# Working through a minibinder for a bacterial thioesterase

The target is 4-hydroxybenzoyl-CoA thioesterase from Methylacidimicrobium, possibly just one domain of it: MIDLPPEPRIRTRVKVFYFDTDAAGVVHNVAYLRLVEVGRSELAEKLGWSLAEMGKSGIVPVLARTEIDYRKPARLGEALLIESSLTRLERVRFVIETSIRKEDEYETLVYCRQTLVTIRISDGRPQAVPESWVRAYPHLRAVRNDSKTKSDS

The starting design is a 64-residue minibinder: GEVVDLEVRREGEYYIVKVSKNGEERTLTLTPEEFDSRFNRLLDEYGIAHMVIEKDRIYVRVER

Predicted complex (target, then binder):
Amino acid sequence: MIDLPPEPRIRTRVKVFYFDTDAAGVVHNVAYLRLVEVGRSELAEKLGWSLAEMGKSGIVPVLARTEIDYRKPARLGEALLIESSLTRLERVRFVIETSIRKEDEYETLVYCRQTLVTIRISDGRPQAVPESWVRAYPHLRAVRNDSKTKSDS
Amino acid sequence: GEVVDLEVRREGEYYIVKVSKNGEERTLTLTPEEFDSRFNRLLDEYGIAHMVIEKDRIYVRVER
Repeated sequence: MIDLPPEPRIRTRVKVFYFDTDAAGVVHNVAYLRLVEVGRSELAEKLGWSLAEMGKSGIVPVLARTEIDYRKPARLGEALLIESSLTRLERVRFVIETSIRKEDEYETLVYCRQTLVTIRISDGRPQAVPESWVRAYPHLRAVRNDSKTKSDS
Repeated sequence: GEVVDLEVRREGEYYIVKVSKNGEERTLTLTPEEFDSRFNRLLDEYGIAHMVIEKDRIYVRVER
């Protein structure tokens, strides 16, 4: 039994390496997807969904959608702070939001939102998100009424 | 800023690319080599602003 953190969030520090950049030392757009994955993997482990747990249950998350905004570039040698958060729970889906900024700055360079589906490996069928997450983070359950024009966002 | 929107999906050996600029839309059928060449040239002048990746297609917005 794993104690879940009060906030389903993690901060991951990385340094921009040569292989993540083009010849001018600017981080490739594709490389940001790798950085997002690093943060998401660290978060999943913190939330009790390690590779070992996936192997035991036979249930894994599969990416269904990635949305990514490239606002400003990062360069070779910069230290980046990746903030990854579980922000939404549905019955068989969940959303991870990731922001990437330079360690000493407030400004978000890249923002990413990923939707994942919980899948049983044996037959590919959607399965419920982890019950422990639902219990720990009931405020993230996405019971939104689409007919309501909550246009305040 | 000038904006170009691309929707790319793969059909067999080809990429089907919808290009939208200034409200006008064109659809191209390209080999992978033709797509790589055209996209790289586009990126010489434009930067990727936004991308959505789905199971069977990718949406890309580039701006300059």

The site of interest on the target includes a strand running from Ala64 to Tyr70, the helical residues Asn29, Val30 and Leu33, and the loop residues Val26, His28 and Arg71. Nobody has made or assayed these binders, so every structure and outcome here is computed. Each trial is compared with the current lead, initially the starting design, which the modelling cannot place on the target with confidence.

1. The first trial combines p.Ala49Ser and p.Glu54Leu in the binder's fourth strand, where neither original residue has a known partner. Would swapping the current lead for this variant improve predicted binding? No, it is a setback. Adding a hydroxyl at one position and trading a charge for a greasy side chain at the other leaves the placement uncertain, and the two effects cannot be separated.

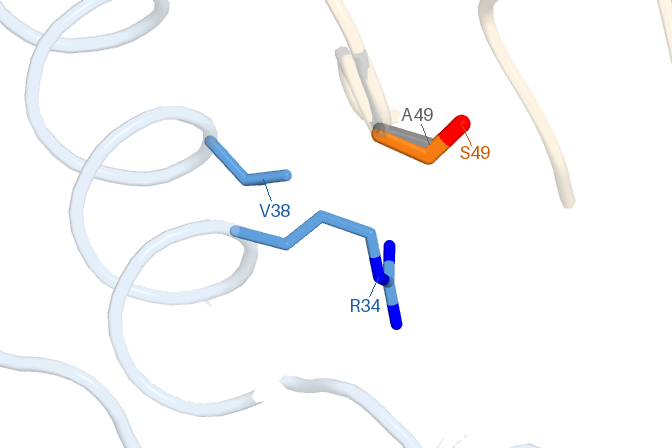
The p.Ala49Ser replacement near target Arg34 and Val38, with the designs superimposed; in the close-ups, old side chains are gray, new ones orange and target residues blue. In every panel, a dashed line is a polar contact in that particular model; the description keeps to bonds found in a majority of the models.

2. On the same strand, p.Val52Lys replaces a valine with no established contacts. Does it strengthen the binder's modelled hold on the target? No, predicted binding gets weaker. Valine's branched shape generally suits strands better than lysine's long, charged chain, but there is no reliable complex in which to check that explanation.

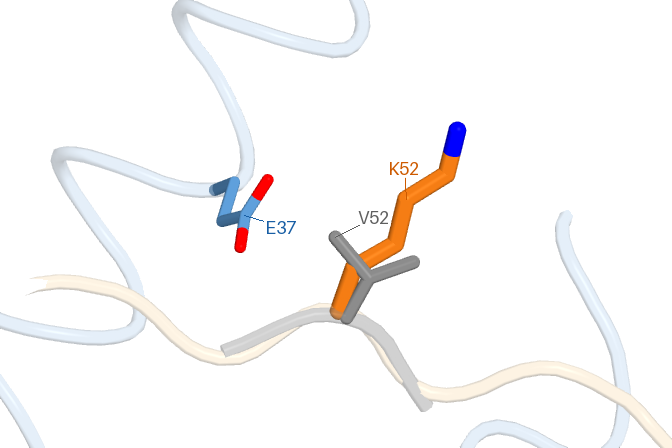
The p.Val52Lys replacement near target Glu37, with the designs superimposed.

3. Next come p.Ile53Val and p.Glu54Arg, at neighboring strand positions whose partners are unknown. Would this variant hurt the binder's predicted grip? Yes, it would weaken it. One replacement trims a hydrophobic side chain and the other reverses a charge. The binder remains unplaced, and either could be responsible.

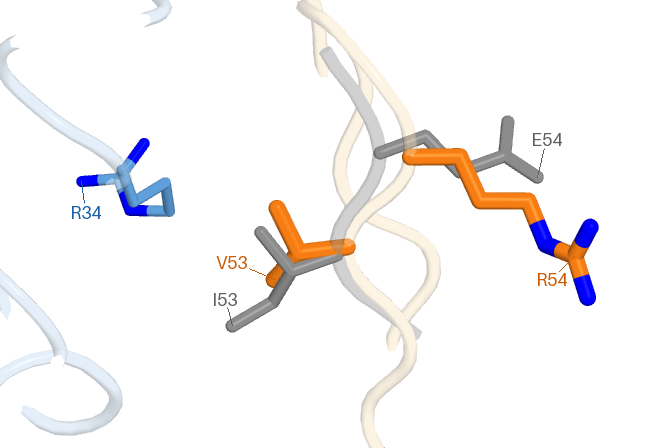
The superimposed designs for p.Ile53Val and p.Glu54Arg, with target Arg34.

4. The p.Met51Tyr replacement puts an aromatic ring on the fourth strand, in place of a methionine with no assigned contacts. Would that make predicted binding worse or better? Worse. Tyrosine is bulkier and less adaptable than methionine, which may matter, though the modelled complex is too uncertain to say.

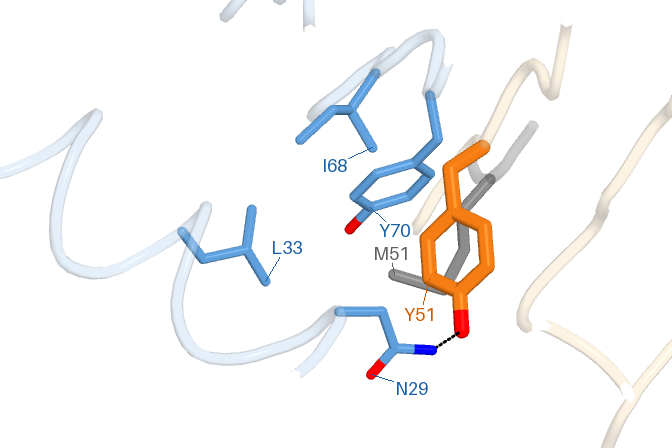
The p.Met51Tyr replacement with target Asn29, Leu33, Ile68 and Tyr70.

5. In the binder's first helix, p.Asn40Asp turns an amide with no known partner into an acid of similar shape. Does it reduce predicted affinity? No, it leaves it about as it is. The binder still has no dependable placement, and the starting design stays the current lead.

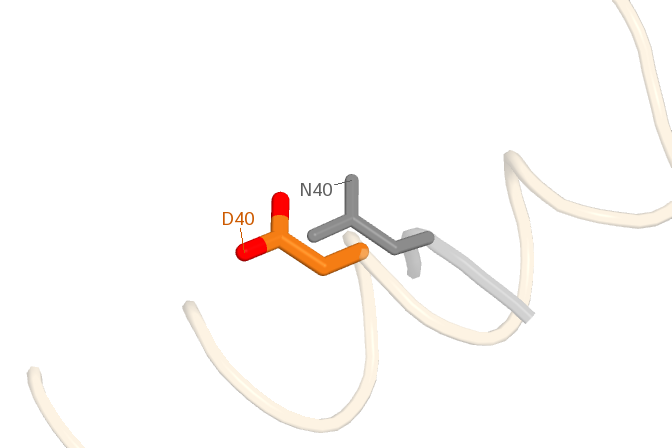
The p.Asn40Asp replacement, with no target residue near enough to draw.

6. Back on the strand, p.Ile53Phe enlarges an isoleucine whose contacts are undetermined. Is it predicted to be a help, a hindrance or neither? A hindrance. The extra hydrophobic surface does not settle the binder onto the target, and no trustworthy contacts explain the decline.

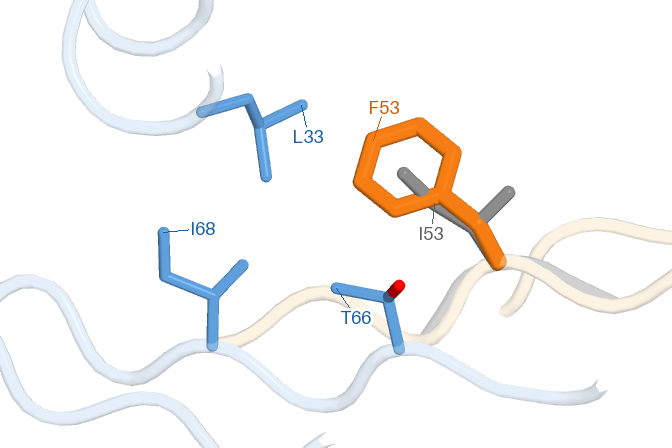
The p.Ile53Phe replacement with target Leu33, Thr66 and Ile68.

7. The p.Lys55Arg replacement lies in the loop just after the fourth strand, where the lysine has no identified partner. Would adopting it improve predicted binding? No, it is a lateral change. Both side chains are long and positively charged, which may be why the exchange matters little. The placement stays unresolved.

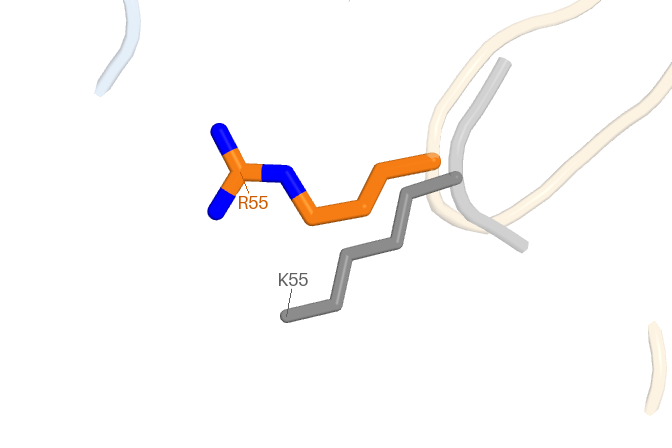
The p.Lys55Arg replacement, with no target residue in drawing range.

8. This trial pairs p.Val52Phe with p.Ile53Val, enlarging one strand residue and shrinking the next, neither with established contacts. Does the pair strengthen the modelled hold? No, it weakens it. Again there is no credible complex, so nothing points to one replacement over the other.

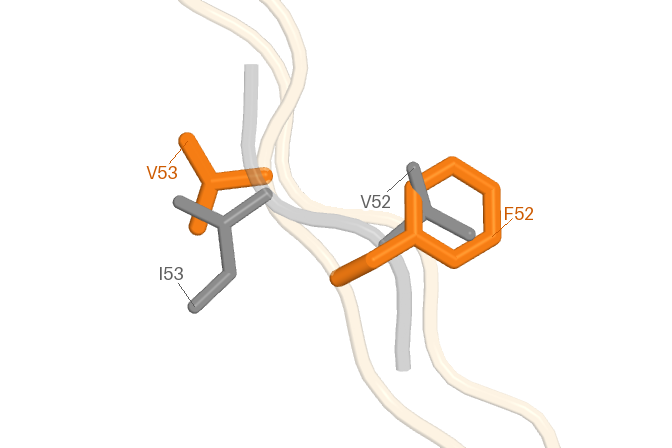
The superimposed designs for p.Val52Phe and p.Ile53Val, with no target residue close enough to show.

9. Now p.Met51Phe accompanies p.Ile53Val, at two positions that face the same side of the strand and have no known partners. Would they hurt the predicted grip? Yes, they would weaken it, and the binder remains unplaced. Every variant containing Val53 has fared worse, but each carried another replacement, so the valine cannot take the blame alone.

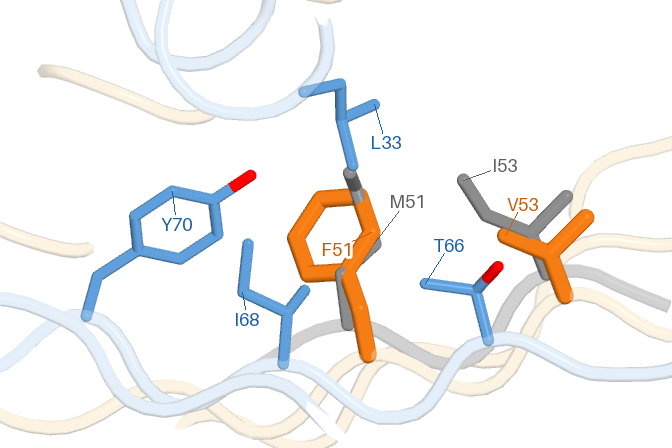
The p.Met51Phe and p.Ile53Val trial, with target Leu33, Thr66, Ile68 and Tyr70.

10. In the first helix, p.Asp36Asn removes a negative charge from a residue with no assigned contacts. Would it make predicted binding worse or better? Far better, and this variant becomes the current lead. The binder now has a confident placement, with Asn36 resting against target Val30. A plausible reason is that a charged aspartate is costly to strip of water beside a hydrophobic valine, while a neutral amide of nearly the same shape is easier to accommodate.

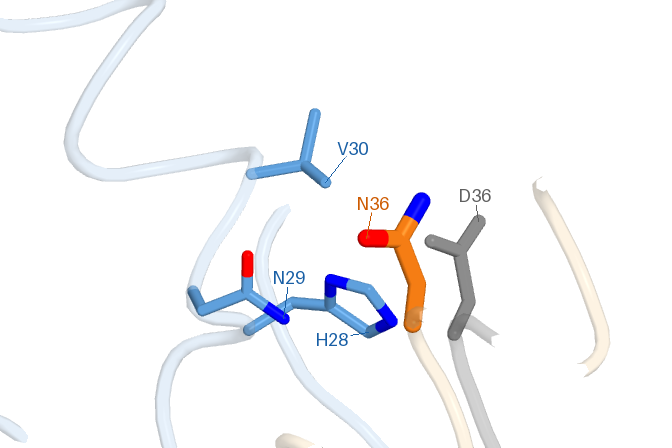
The p.Asp36Asn replacement with target His28, Asn29 and Val30, the designs superimposed.

11. At the same position, p.Asn36Ser shortens the side chain that lies against target Val30. Does it reduce predicted affinity? Yes, by a large margin. Ser36 hydrogen-bonds to target Asn29 but gives up Val30. Farther away, binder Ile53 and Glu54 lose their packing against target Thr66 and Arg65, respectively. Being neutral is apparently not enough: the residue probably also needs the bulk to meet Val30 and keep the binder seated.

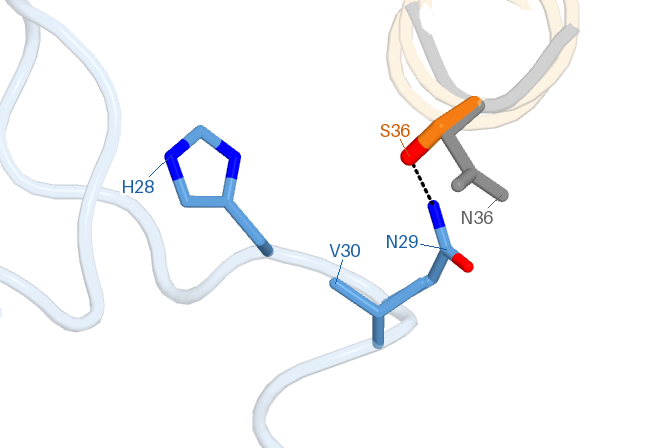
The p.Asn36Ser replacement with target His28, Asn29 and Val30.

12. This trial combines p.Asn40Asp with p.Ile48Gln. In the current lead, binder Asn40 leans on target His28 and hydrogen-bonds to it and to Asn29, including the backbone of the latter, while Ile48 on the fourth strand only grazes target Tyr70 and Arg71. Is the pair a predicted help, a hindrance or neither? A help, and both replacements join Asn36 in the current lead. Asp40 and Gln48 make the same contacts as their predecessors, so the contacts do not explain the gain. A carboxylate may accept those hydrogen bonds more strongly, or glutamine may suit the rim of the interface. Asp40 alone changed little in trial 5, but that binder had no settled placement, so the credit stays open.

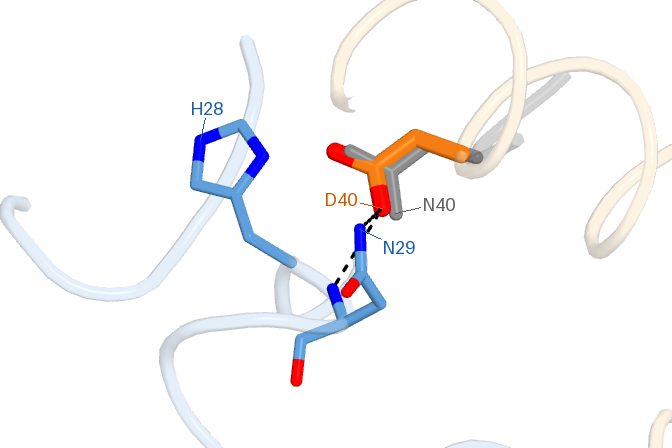
The p.Asn40Asp replacement with target His28 and Asn29.

13. Next are p.Phe39Tyr in the helix and p.Val52Trp in the strand. Binder Phe39 nestles against target Asn29 and Tyr70, and Val52 lies against target Arg65 and Glu67. Would swapping in this variant improve predicted binding? No, it is a major setback, and the binder can no longer be placed reliably. The added hydroxyl or the much larger tryptophan may crowd a close-fitting interface, but the trial cannot say which.

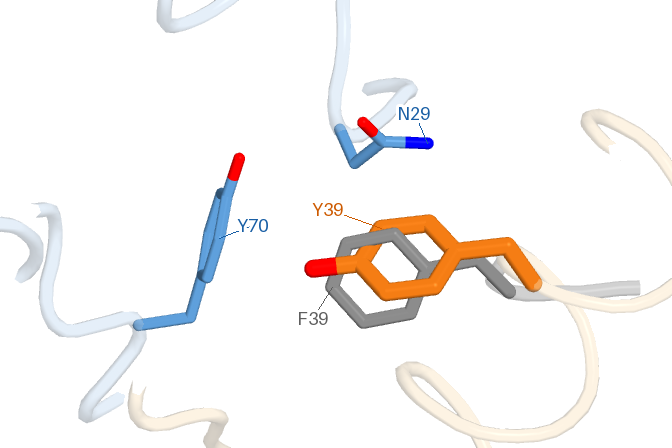
The p.Phe39Tyr replacement with target Asn29 and Tyr70, the designs superimposed.

14. Here p.Phe39Met removes the ring that meets target Asn29 and Tyr70, while p.Glu54Gln neutralizes a strand residue that packs against target Arg65 and forms a salt bridge with it. Does this strengthen the modelled hold? No, predicted binding gets weaker. Met39 only brushes the ring's former partners. Gln54 stays against Arg65, with a hydrogen bond in place of the salt bridge, and binder Asn36 gains a backbone hydrogen bond with target Asn29. Looser packing, the lost charge pair or both could account for the decline.

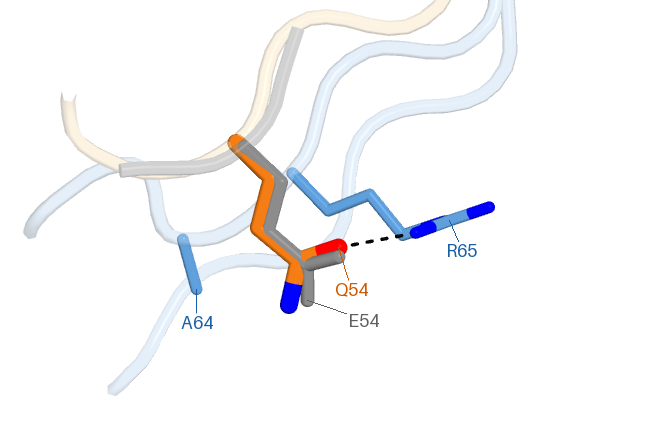
The p.Glu54Gln replacement with target Ala64 and Arg65.

15. The p.Ile53Met replacement alters a strand residue that sits against target Thr66 and pairs with it backbone to backbone. Would it hurt the predicted grip? No, binding should hold about steady, and the current lead keeps its isoleucine. Met53 preserves both interactions and also reaches target Leu33. That extra contact may be offset by the cost of ordering a more flexible side chain.

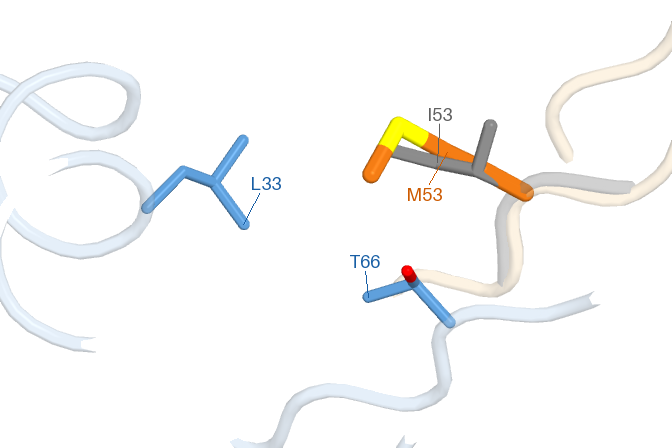
The p.Ile53Met replacement with target Leu33 and Thr66.

16. In the helix, p.Phe39Leu comes with p.Asp40Tyr. Binder Phe39 packs against target Asn29 and Tyr70, and Asp40 hydrogen-bonds to target His28 and Asn29. Would the pair make predicted binding worse or better? Far worse. Leu39 has no consistent partner, and Tyr40 trades the hydrogen bonds for contact with target Val30. Binder Asn36 loses Val30, and Ile53 no longer packs against target Thr66. New hydrogen bonds link binder Asp44 to target His28 and the Asn29 backbone, and the backbone of binder Leu43 to Asn29. Since Asp44 takes over partners from a turn earlier, the helix seems to have slid along the site, though neither replacement is isolated as the cause.

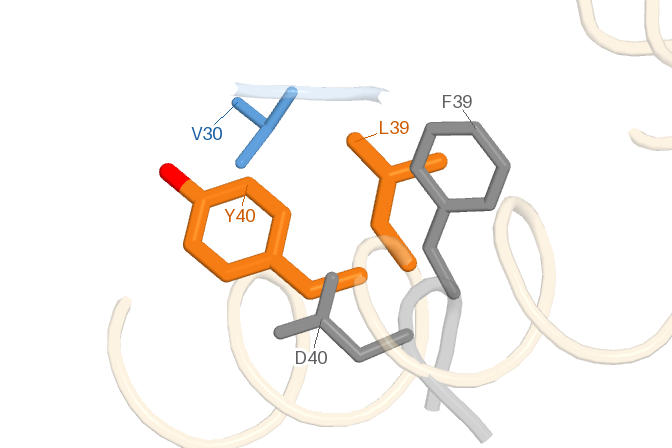
The superimposed designs for p.Phe39Leu and p.Asp40Tyr, with target Val30.

17. The p.Asn36Gln replacement lengthens the helix amide that rests on target Val30. Does it reduce predicted affinity? Yes, it does, even though Gln36 keeps that contact and adds a hydrogen bond to target Asn29. The contacts alone do not explain this. Taken with aspartate and serine, the result suggests that the position prefers a neutral side chain of just asparagine's size.

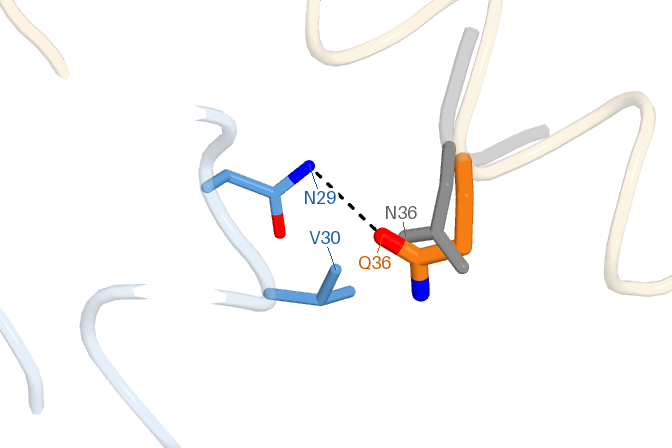
The p.Asn36Gln replacement with target Asn29 and Val30.

The best design is the one from trial 12, carrying p.Asp36Asn, p.Asn40Asp and p.Ile48Gln. It has a confidently modelled interface and is predicted to bind far better than the starting design.

Its sequence is: GEVVDLEVRREGEYYIVKVSKNGEERTLTLTPEEFNSRFDRLLDEYGQAHMVIEKDRIYVRVER

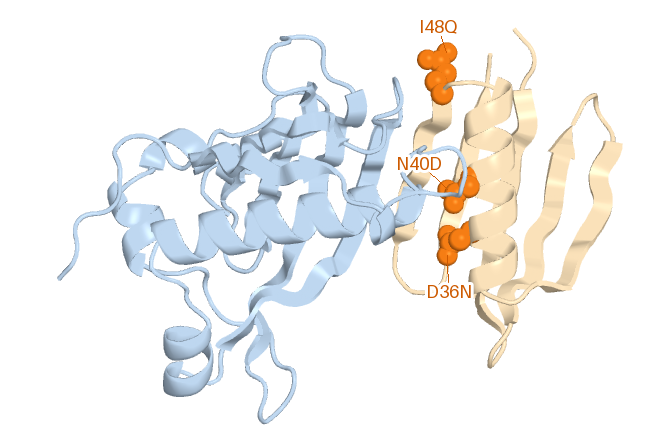
The final complex, with the target pale blue, the binder pale orange and the side chains that differ from the start as orange spheres.

For this target, the predictions favor a binder that pairs a strand with the target's strand and sets a helix alongside. Binder Ala49, Met51 and Ile53 make backbone hydrogen bonds with target Tyr70, Ile68 and Thr66, respectively, and pack against them, with methionine also tolerated at 53. On the strand's other face, His50 hydrogen-bonds to target Asp69, compact Val52 lies against Arg65 and Glu67, and acidic Glu54 pairs with Arg65.

On the helix, the clearest predicted preference is for asparagine at 36, against target Val30. The models also favor keeping phenylalanine at 39 against Asn29 and Tyr70, a short hydrogen-bonding residue at 40 for His28 and Asn29, and Leu43 against Tyr70, although 39 was only changed alongside other positions and 43 was never varied.

The predictions argue against an acid at 36, or a shorter or longer residue there, even one that adds a hydrogen bond. More tentatively, they discourage new aromatic bulk at 40 and at 51 to 53, where the evidence comes from paired replacements or uncertain placements.